Q: An arginine on a helix near the N-terminus marks this site on a C_GCAxxG_C_C family protein from Eubacteriales. The binder is an antibody Fv, numbered sequentially along each chain.

The target sequence is: MDHTKRAQALRDVKERHYNCCQAALLPFAEEQGLDHEDICRLAAQFGAGMRRGSVCGAATGGLMALGLLGADEETAVEFQRRFRARAGAMDCRDLLEAAQKQGEEKKPHCDRVVALAVALVDELTAGKER

The starting binder is: VH: EVQLVQSGAEVKKPGESLKISCKGSGYSSTHNVIGWVRQMPGKGLEWMGIIIFIINLTRYSPSFQGQVTISADKSITTAYLQWSSLKASDTAMYYCARIIGIHNLAYWGQGTLVTVSS VL: DIVMTQTPLSSPVTLGQPASISCRSSQSVLDDAGLQHLSWLQQRPGQPPRLLIYDASDRFSGVPDRFSGSGAGTDFTLKISRVEAEDVGVYYCMQNYKRPFTFGGGTKVEIK

Co-folded model of the target and the binder:
């Protein structure tokens, strides 16, 4: 499955809001046979950086996906390092502030950060098959 | 190559226990999701339940909840289907299938015929 | 539970001619992100089932292009453009949207 494509499809739903944590986590959790609505409830409170501008929901969802996929602590640390390097920060507040300074709308920004988190999970789990 | 090899056919009497197996190869046991499907003689397919190896989570179809036990041994990439007390109505072919993507039954074992008769 | 209804029960077909199998679900299998949770399986005589089509229209790896799936929501069709001898068997639709997952009753394809 194309995890990035599924994540974007979830972010594009208009009848219902999928937060960044839900969108980053669901493609991986669904592939593991976990229930869609159970995962939505599990991840519901991690949107908007835990509703306070804290750690980005996309990063949280990516870390939860790594945990689900059996990744070790080293991999989780590497995820965070790559996320910070490519996104510029870990916290939703800082990421949104930086995007705002560049004239970027919130939704396109959040969607790209979700795509980044999903791509990083793919990178870090694919390399372990060799 | 992904392969699922099931244990051999069983002939049993009512009241006996039974544990059948489904051994996977050609993929990582960490990312193994196995479903079980029953096919009664001359009938169609019935979903029984699923096991997600990485978190050892099982989910049963309501018709099979409490009737069978699904389990796994990650170290040998093997799923199990188990009865504590067989009934004649348990006579059927039992398939395991590896789930890929969102609940797609992509790869199938060869089946295990279970015959329960007096 | 989502009930899956297949028609016809039996489809005798002349070799080289098309076959068409219908599947109707009692509820929509379309999720809100646009995925149709509908699969088609083939079971040749004496063999385990084999995945043909997933997500309503996507062919699984190794499945010949004479097999095609279509439909949306509650109505789905599997088509075989030119039936070959090896296509004899029973075809099942399956919804993998809501638990418990359920199968259609099957359609037997035979060469007449």
């Amino acid at each position: 499955m194309d995890h990035t494509k599924r994540a974007q499809a979830l972010r594009d739903v208009k009848e219902r809001h999928y937060n960044c944590c839900q969108a980053a986590l669901l493609p991986f959790a669904e592939e593991q046979g976990l229930d869609h609505e159970d995962i939505c409830r599990l991840a519901a409170q991690f949107g908007a950086g835990m509703r306070r501008g804290s750690v980005c929901g996309a990063a949280t969802g990516g870390l939860m996906a790594l945990g689900l996929l059996g990744a070790d602590e080293e991999t989780a640390v590497e995820f965070q390092r790559r996320f910070r390097a490519r996104a510029g920060a870990m916290d939703c507040r800082d990421l949104l502030e930086a995007a705002q300074k560049q004239g970027e709308e919130k939704k396109p920004h959040c969607d790209r950060v979700v795509a980044l988190a999903v791509a990083l999970v793919d990178e870090l789990t694919a390399g372990k098959e060799r | 190559e992904v392969q699922l090899v099931q244990s051999g056919a069983e002939v049993k009497k009512p009241g006996e226990s039974l544990k059948i197996s489904c051994k996977g190869s050609g993929y990582s046991s960490t990312h193994n999701v196995i479903g079980w499907v029953r096919q009664m003689p001359g009938k169609g397919l019935e979903w029984m339940g699923i096991i997600i190896f990485i978190i050892n989570l099982t989910r049963y179809s309501p018709s099979f909840q409490g009737q069978v036990t699904i389990s796994a041994d990650k170290s040998i990439t093997t799923a199990y289907l188990q009865w504590s007390s067989l009934k004649a109505s348990d006579t059927a072919m039992y398939y395991c299938a590896r789930i890929i993507g969102i609940h797609n039954l992509a790869y199938w074992g060869q089946g295990t015929l279970v015959t329960v008769s007096s | 539970d989502i009930v899956m209804t297949q028609t016809p029960l039996s489809s005798p077909v002349t070799l080289g001619q098309p076959a068409s199998i219908s599947c109707r679900s009692s509820q929509s299998v379309l999720d809100d992100a646009g995925l149709q949770h509908l699969s088609w399986l083939q079971q040749r005589p004496g063999q385990p089932p084999r995945l043909l089509i997933y997500d309503a229209s996507d062919r699984f790896s190794g499945v010949p292009d004479r097999f095609s799936g279509s439909g949306a929501g509650t109505d789905f069709t599997l088509k075989i453009s030119r039936v070959e001898a090896e296509d004899v068997g029973v075809y099942y639709c399956m919804q993998n949207y809501k638990r418990p997952f359920t199968f259609g009753g099957g359609t037997k394809v035979e060469i007449k």

How do the two meet?

A: All structures and binding outcomes here come from computation, not measurement. That arginine, target R6, forms a salt bridge with light D31, and neighboring CDR-L1 residues lie against target A9, L10, V13 and Y18. The heavy loops cover target M1, E30, Q32 to L34, L68 and L69. Each mutant is built on and compared with the reference, meaning the best design so far.

Q: What happens with heavy I102Y and light A33I together?

A: Heavy I102, in CDR-H3, rests on target M1 and E30, while light A33 sits against target A9 and L10. The pair is predicted to be strongly deleterious. No reliable pose emerges. Both substitutions add bulk, so crowding is plausible, but neither can be blamed individually.

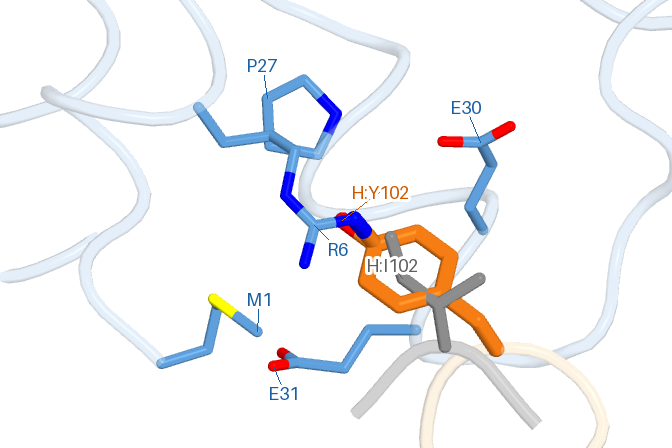
Heavy I102Y is shown near target M1, R6 and E30, with the old side chain gray, the new one orange and target residues blue. The close-ups each come from a single predicted structure, whose polar contacts are dashed; the text follows the consensus of the predictions, so the two can differ.

Q: And light D31Y, at the aspartate that pairs with target R6?

A: The modelled interaction gets far weaker, and the binder cannot be placed with confidence. Tyrosine removes the negative charge facing the arginine and adds a large ring, either of which could disrupt the pairing.

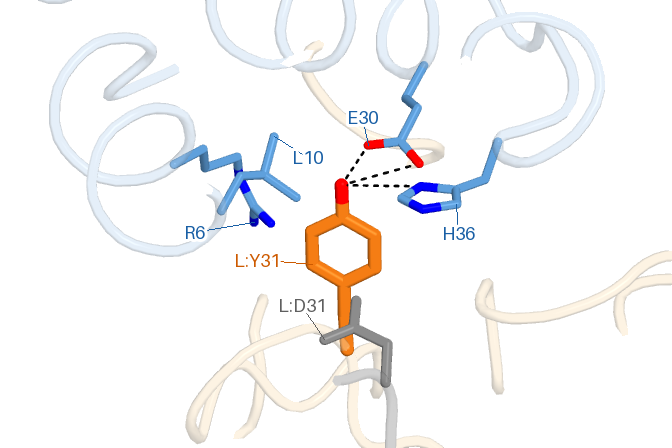
Light D31Y appears with target R6, L10, E30 and H36.

Q: How does heavy I102F fare alongside light D32P?

A: Heavy I102 touches target M1 and E30; light D32 lies against target V13 and Y18 and hydrogen bonds to the latter. This mutant is computed to be highly unfavorable, with no dependable structure. Proline cannot supply that side-chain hydrogen bond and may distort CDR-L1, while phenylalanine may be too large. Their effects cannot be separated.

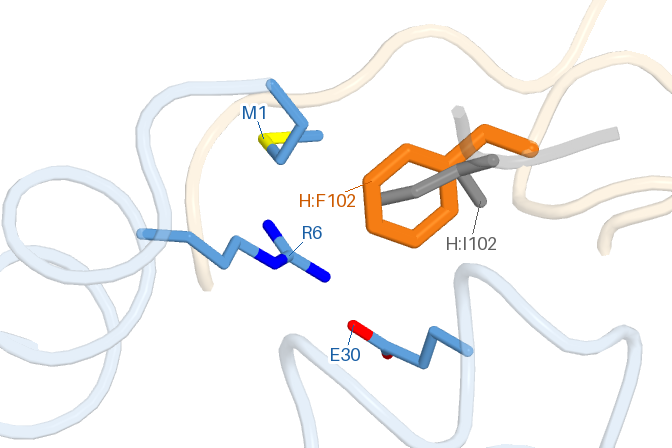
Target M1, R6 and E30 are drawn around heavy I102F.

Q: What about heavy H31I with heavy G101N?

A: Heavy H31, in CDR-H1, leans on target L69 and hydrogen bonds to its backbone. Heavy G101 only grazes target E30 and E31. The mutant is expected to be a much weaker binder, and its pose is uncertain. Isoleucine gives up the hydrogen bond, and asparagine may not fit where glycine does, but the responsible change is not isolated.

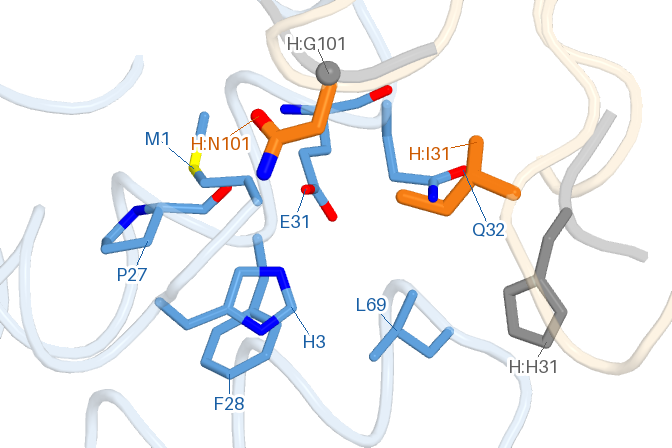
Heavy H31I and G101N are laid onto the earlier design's pose, near target E31, Q32 and L69.

Q: What does light A33S do by itself?

A: The alanine's methyl group meets target A9 and L10 on the helix. Serine is predicted to be severely deleterious. There is no trustworthy pose to inspect, but a hydroxyl is costly to bury without a partner, which may explain why it suits this nonpolar patch poorly.

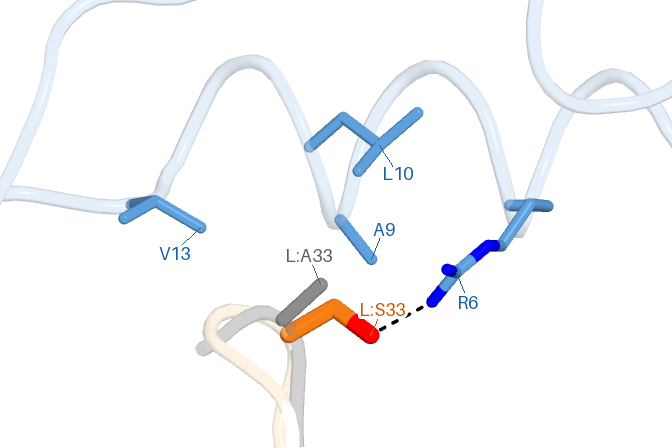
Light A33S is seen beside target R6, A9, L10 and V13.

Q: How about heavy T30W plus heavy I50L?

A: Both original residues are peripheral: heavy T30 brushes target L69 and G70, and heavy I50 just reaches target G33. The modelled interaction gets weaker. With no convincing placement, it remains unclear whether the bulky tryptophan or the differently branched leucine is at fault.

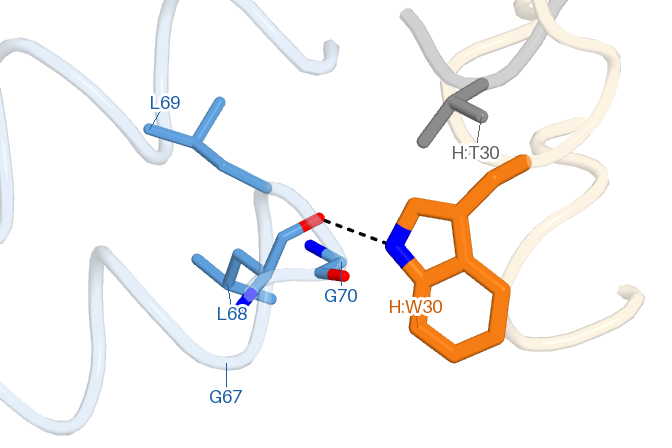
Heavy T30W is shown with target G67 through G70.

Q: Heavy H31S replaces the histidine that contacts target L69. What follows?

A: It is predicted to be neutral, so the starting design remains the reference. Serine loses the L69 contacts but hydrogen bonds to target Q32, perhaps a roughly even trade.

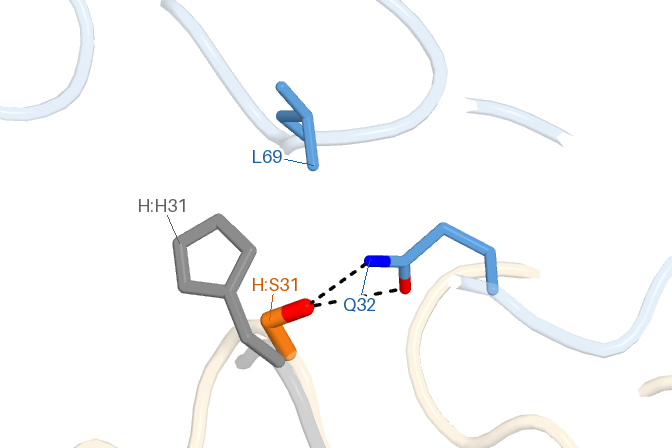
Target Q32 and L69 accompany heavy H31S.

Q: And heavy H31R, replacing the same histidine?

A: Arginine is predicted to be beneficial, and this mutant becomes the reference. Heavy R31 still lies against target L69 and, in place of the backbone hydrogen bond, forms a salt bridge with target E129. Its length probably lets it offer a nonpolar stem to the leucine while carrying a positive charge out to the glutamate.

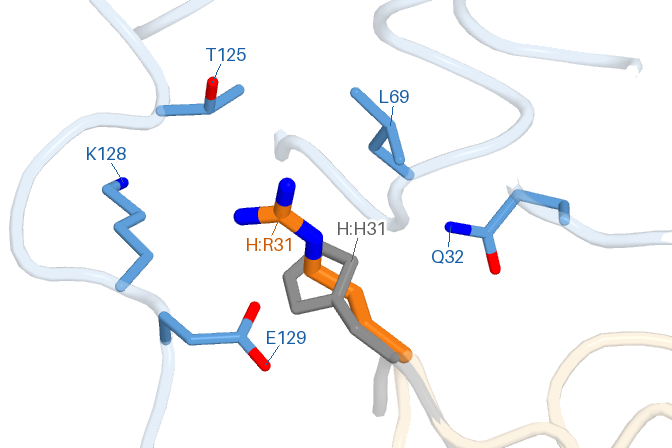
Heavy H31R appears among target Q32, L69, T125, K128 and E129.

Q: What is the effect of heavy S29Q, nearby in CDR-H1?

A: The serine has no lasting contact with the target. The substitution is computed to be neutral and is not kept. Glutamine finds no steady partner either. Elsewhere, the heavy T30 backbone gains a hydrogen bond to target Q32 while heavy I54 leaves target L68, changes that may offset each other.

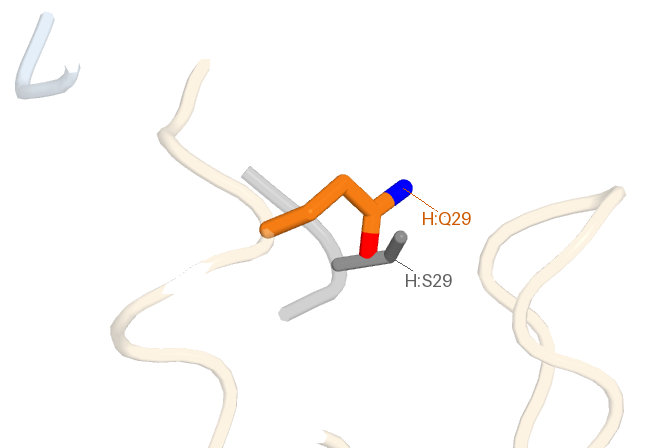
Heavy S29Q is shown with no target residue close enough to draw.

Q: What about heavy I102L, at the isoleucine on target M1 and E30?

A: This mutant is expected to be a weaker binder. Leucine touches the same residues, so the contacts do not explain the loss. Isoleucine's branch near the backbone may fit the surface or support the loop better.

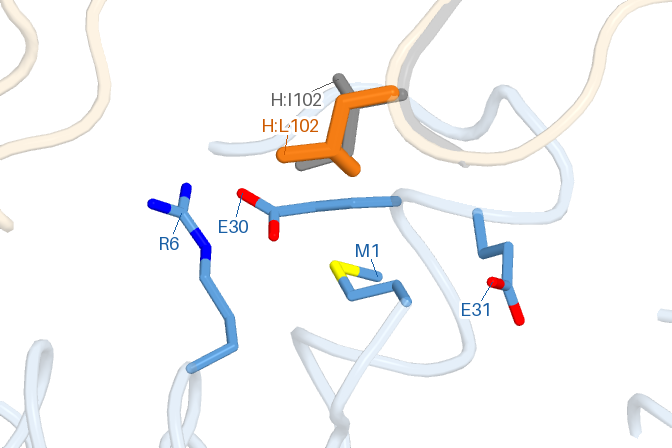
Heavy I102L is drawn with target M1, R6, E30 and E31.

Q: How does light L35E turn out?

A: In the current reference, this CDR-L1 leucine makes only glancing contact with target R6. Glutamate is computed to be very unfavorable, leaving no credible pose. An acid near an arginine does not guarantee a salt bridge; this one might repel light D31 and D32 or remove nonpolar support from the loop.

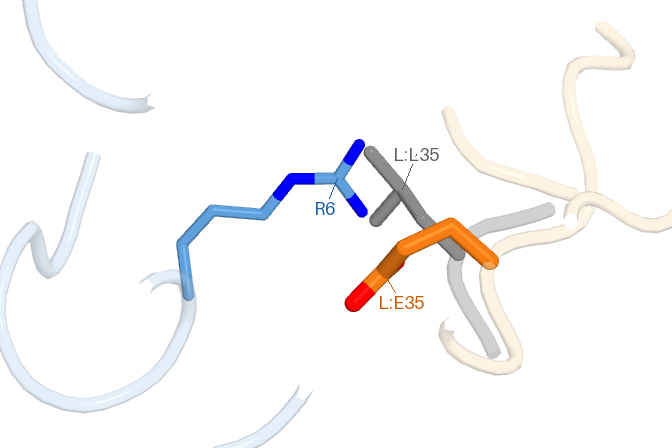
Light L35E is shown next to target R6.

Q: And heavy H103T?

A: The histidine, in CDR-H3, rests against target G33. With threonine, the modelled interaction gets weaker. The new side chain has no persistent target contact, so the loss at G33 may contribute, as may the effect of a branched residue on the loop's shape.

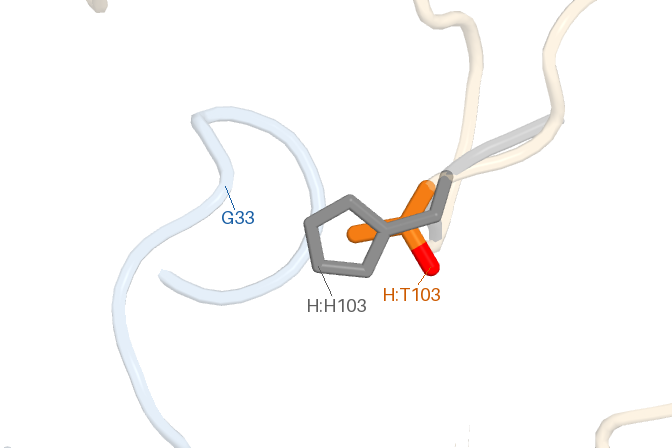
Heavy H103T appears with target G33.

Q: What happens when heavy I55L is combined with heavy H103G?

A: Heavy I55, in CDR-H2, scarcely reaches target L34, and heavy H103 again starts against target G33. The combination is computed to be favorable and becomes the reference, retaining heavy R31. Heavy L55 now settles onto target L34, while the glycine has no steady contact. Heavy R31 gains a hydrogen bond to the target T125 backbone, and light R99 exchanges its salt bridge with target D35 for a hydrogen bond to the G33 backbone. Better nonpolar packing may outweigh losing the histidine, or glycine may let the loops adjust in a way threonine does not. Neither substitution can take sole credit.

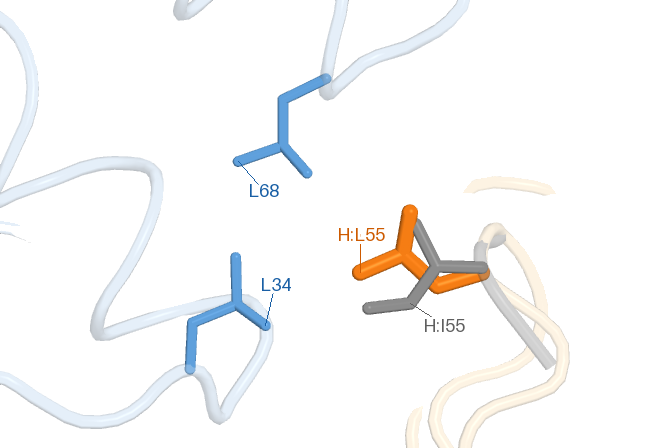
Heavy I55L is seen with target L34 and L68.

Q: Heavy V33 sits against target Q32. What does heavy V33R do?

A: It is predicted to be deleterious. Arginine touches target E31 and Q32 and hydrogen bonds to the E31 backbone, and light R99 regains its salt bridge with target D35. These added contacts do not account for the result. Possibly, partly burying the new charge without a salt bridge of its own costs more than they return.

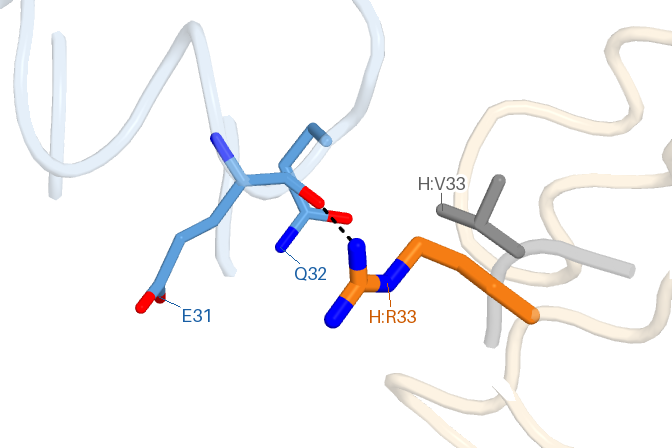
Target E31 and Q32 are drawn beside heavy V33R.

Q: What about heavy T58A?

A: This CDR-H2 threonine makes no consistent target contact. The mutant is expected to be a stronger binder and takes over as the reference. Alanine makes no steady contact either, but the heavy R31 backbone gains a hydrogen bond to target Q32. The benefit is presumably indirect, perhaps through how the loops sit.

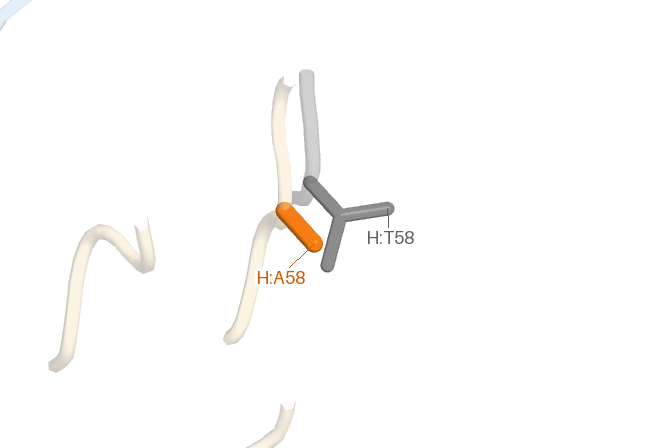
Heavy T58A appears without any target residue in drawing range.

Q: And light D31Q, replacing the salt-bridge partner of target R6?

A: The modelled interaction gets much weaker. Glutamine hydrogen bonds to R6 and touches target H36; R6 also gains a hydrogen bond from the light D32 backbone and closer contact with light L35. Meanwhile, heavy R31 loses its backbone bond to target Q32, and heavy I52 leaves target G33. Together with the tyrosine mutant, this suggests that neutral contacts cannot replace the negative charge.

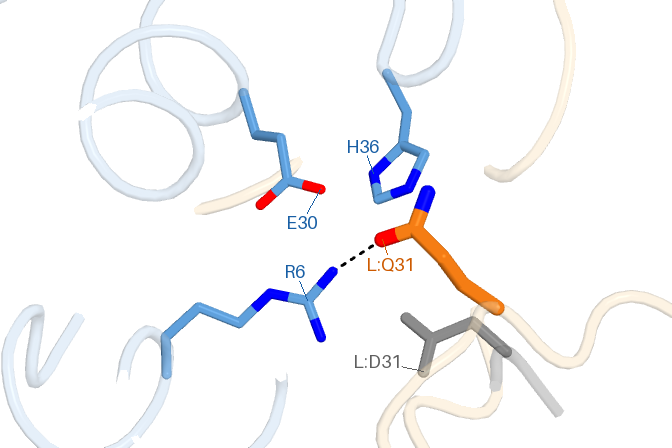
Light D31Q is shown with target R6, E30 and H36.

Q: Which design ranks highest overall?

A: The one carrying heavy H31R, I55L, T58A and H103G, with the light chain unchanged. It is expected to be a far stronger binder than the start, and its interface is predicted with confidence.

Its sequence is: VH: EVQLVQSGAEVKKPGESLKISCKGSGYSSTRNVIGWVRQMPGKGLEWMGIIIFILNLARYSPSFQGQVTISADKSITTAYLQWSSLKASDTAMYYCARIIGIGNLAYWGQGTLVTVSS VL: DIVMTQTPLSSPVTLGQPASISCRSSQSVLDDAGLQHLSWLQQRPGQPPRLLIYDASDRFSGVPDRFSGSGAGTDFTLKISRVEAEDVGVYYCMQNYKRPFTFGGGTKVEIK

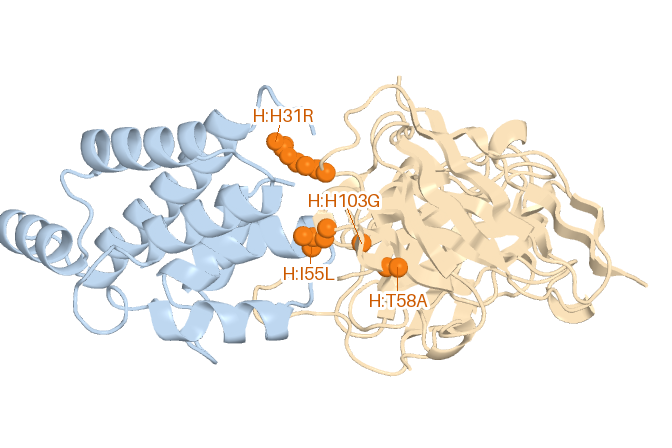
The whole final complex has the target in pale blue, the binder in pale orange and side chains that differ from the start as orange spheres.

Q: What does this target want from a binder, then?

A: On the light chain, the predictions favor a negative charge, D31, opposite target R6, and a small nonpolar residue, A33, against target A9 and L10. Light L35 is better left as leucine than made acidic. In the final model, light D32 hydrogen bonds to target Y18, and light R99 engages both target G33 and D35, though neither residue's contribution is isolated.

On the heavy chain, they favor a long, basic R31 reaching target L69, T125 and E129, a compact V33 on target Q32, and isoleucine specifically at 102 against target M1 and E30. Nonpolar heavy I52, I54 and L55 cover target Q32 to L34, L68 and L69, accompanied by small residues at heavy 58 and 103.

They disfavor neutralizing light D31, putting a hydroxyl at light 33, or placing arginine at heavy 33 or threonine at heavy 103. Aromatic rings at heavy 102 and proline at light 32 are suspect, though seen only in paired substitutions. Throughout, matching charge and shape counts for more in these predictions than simply adding contacts.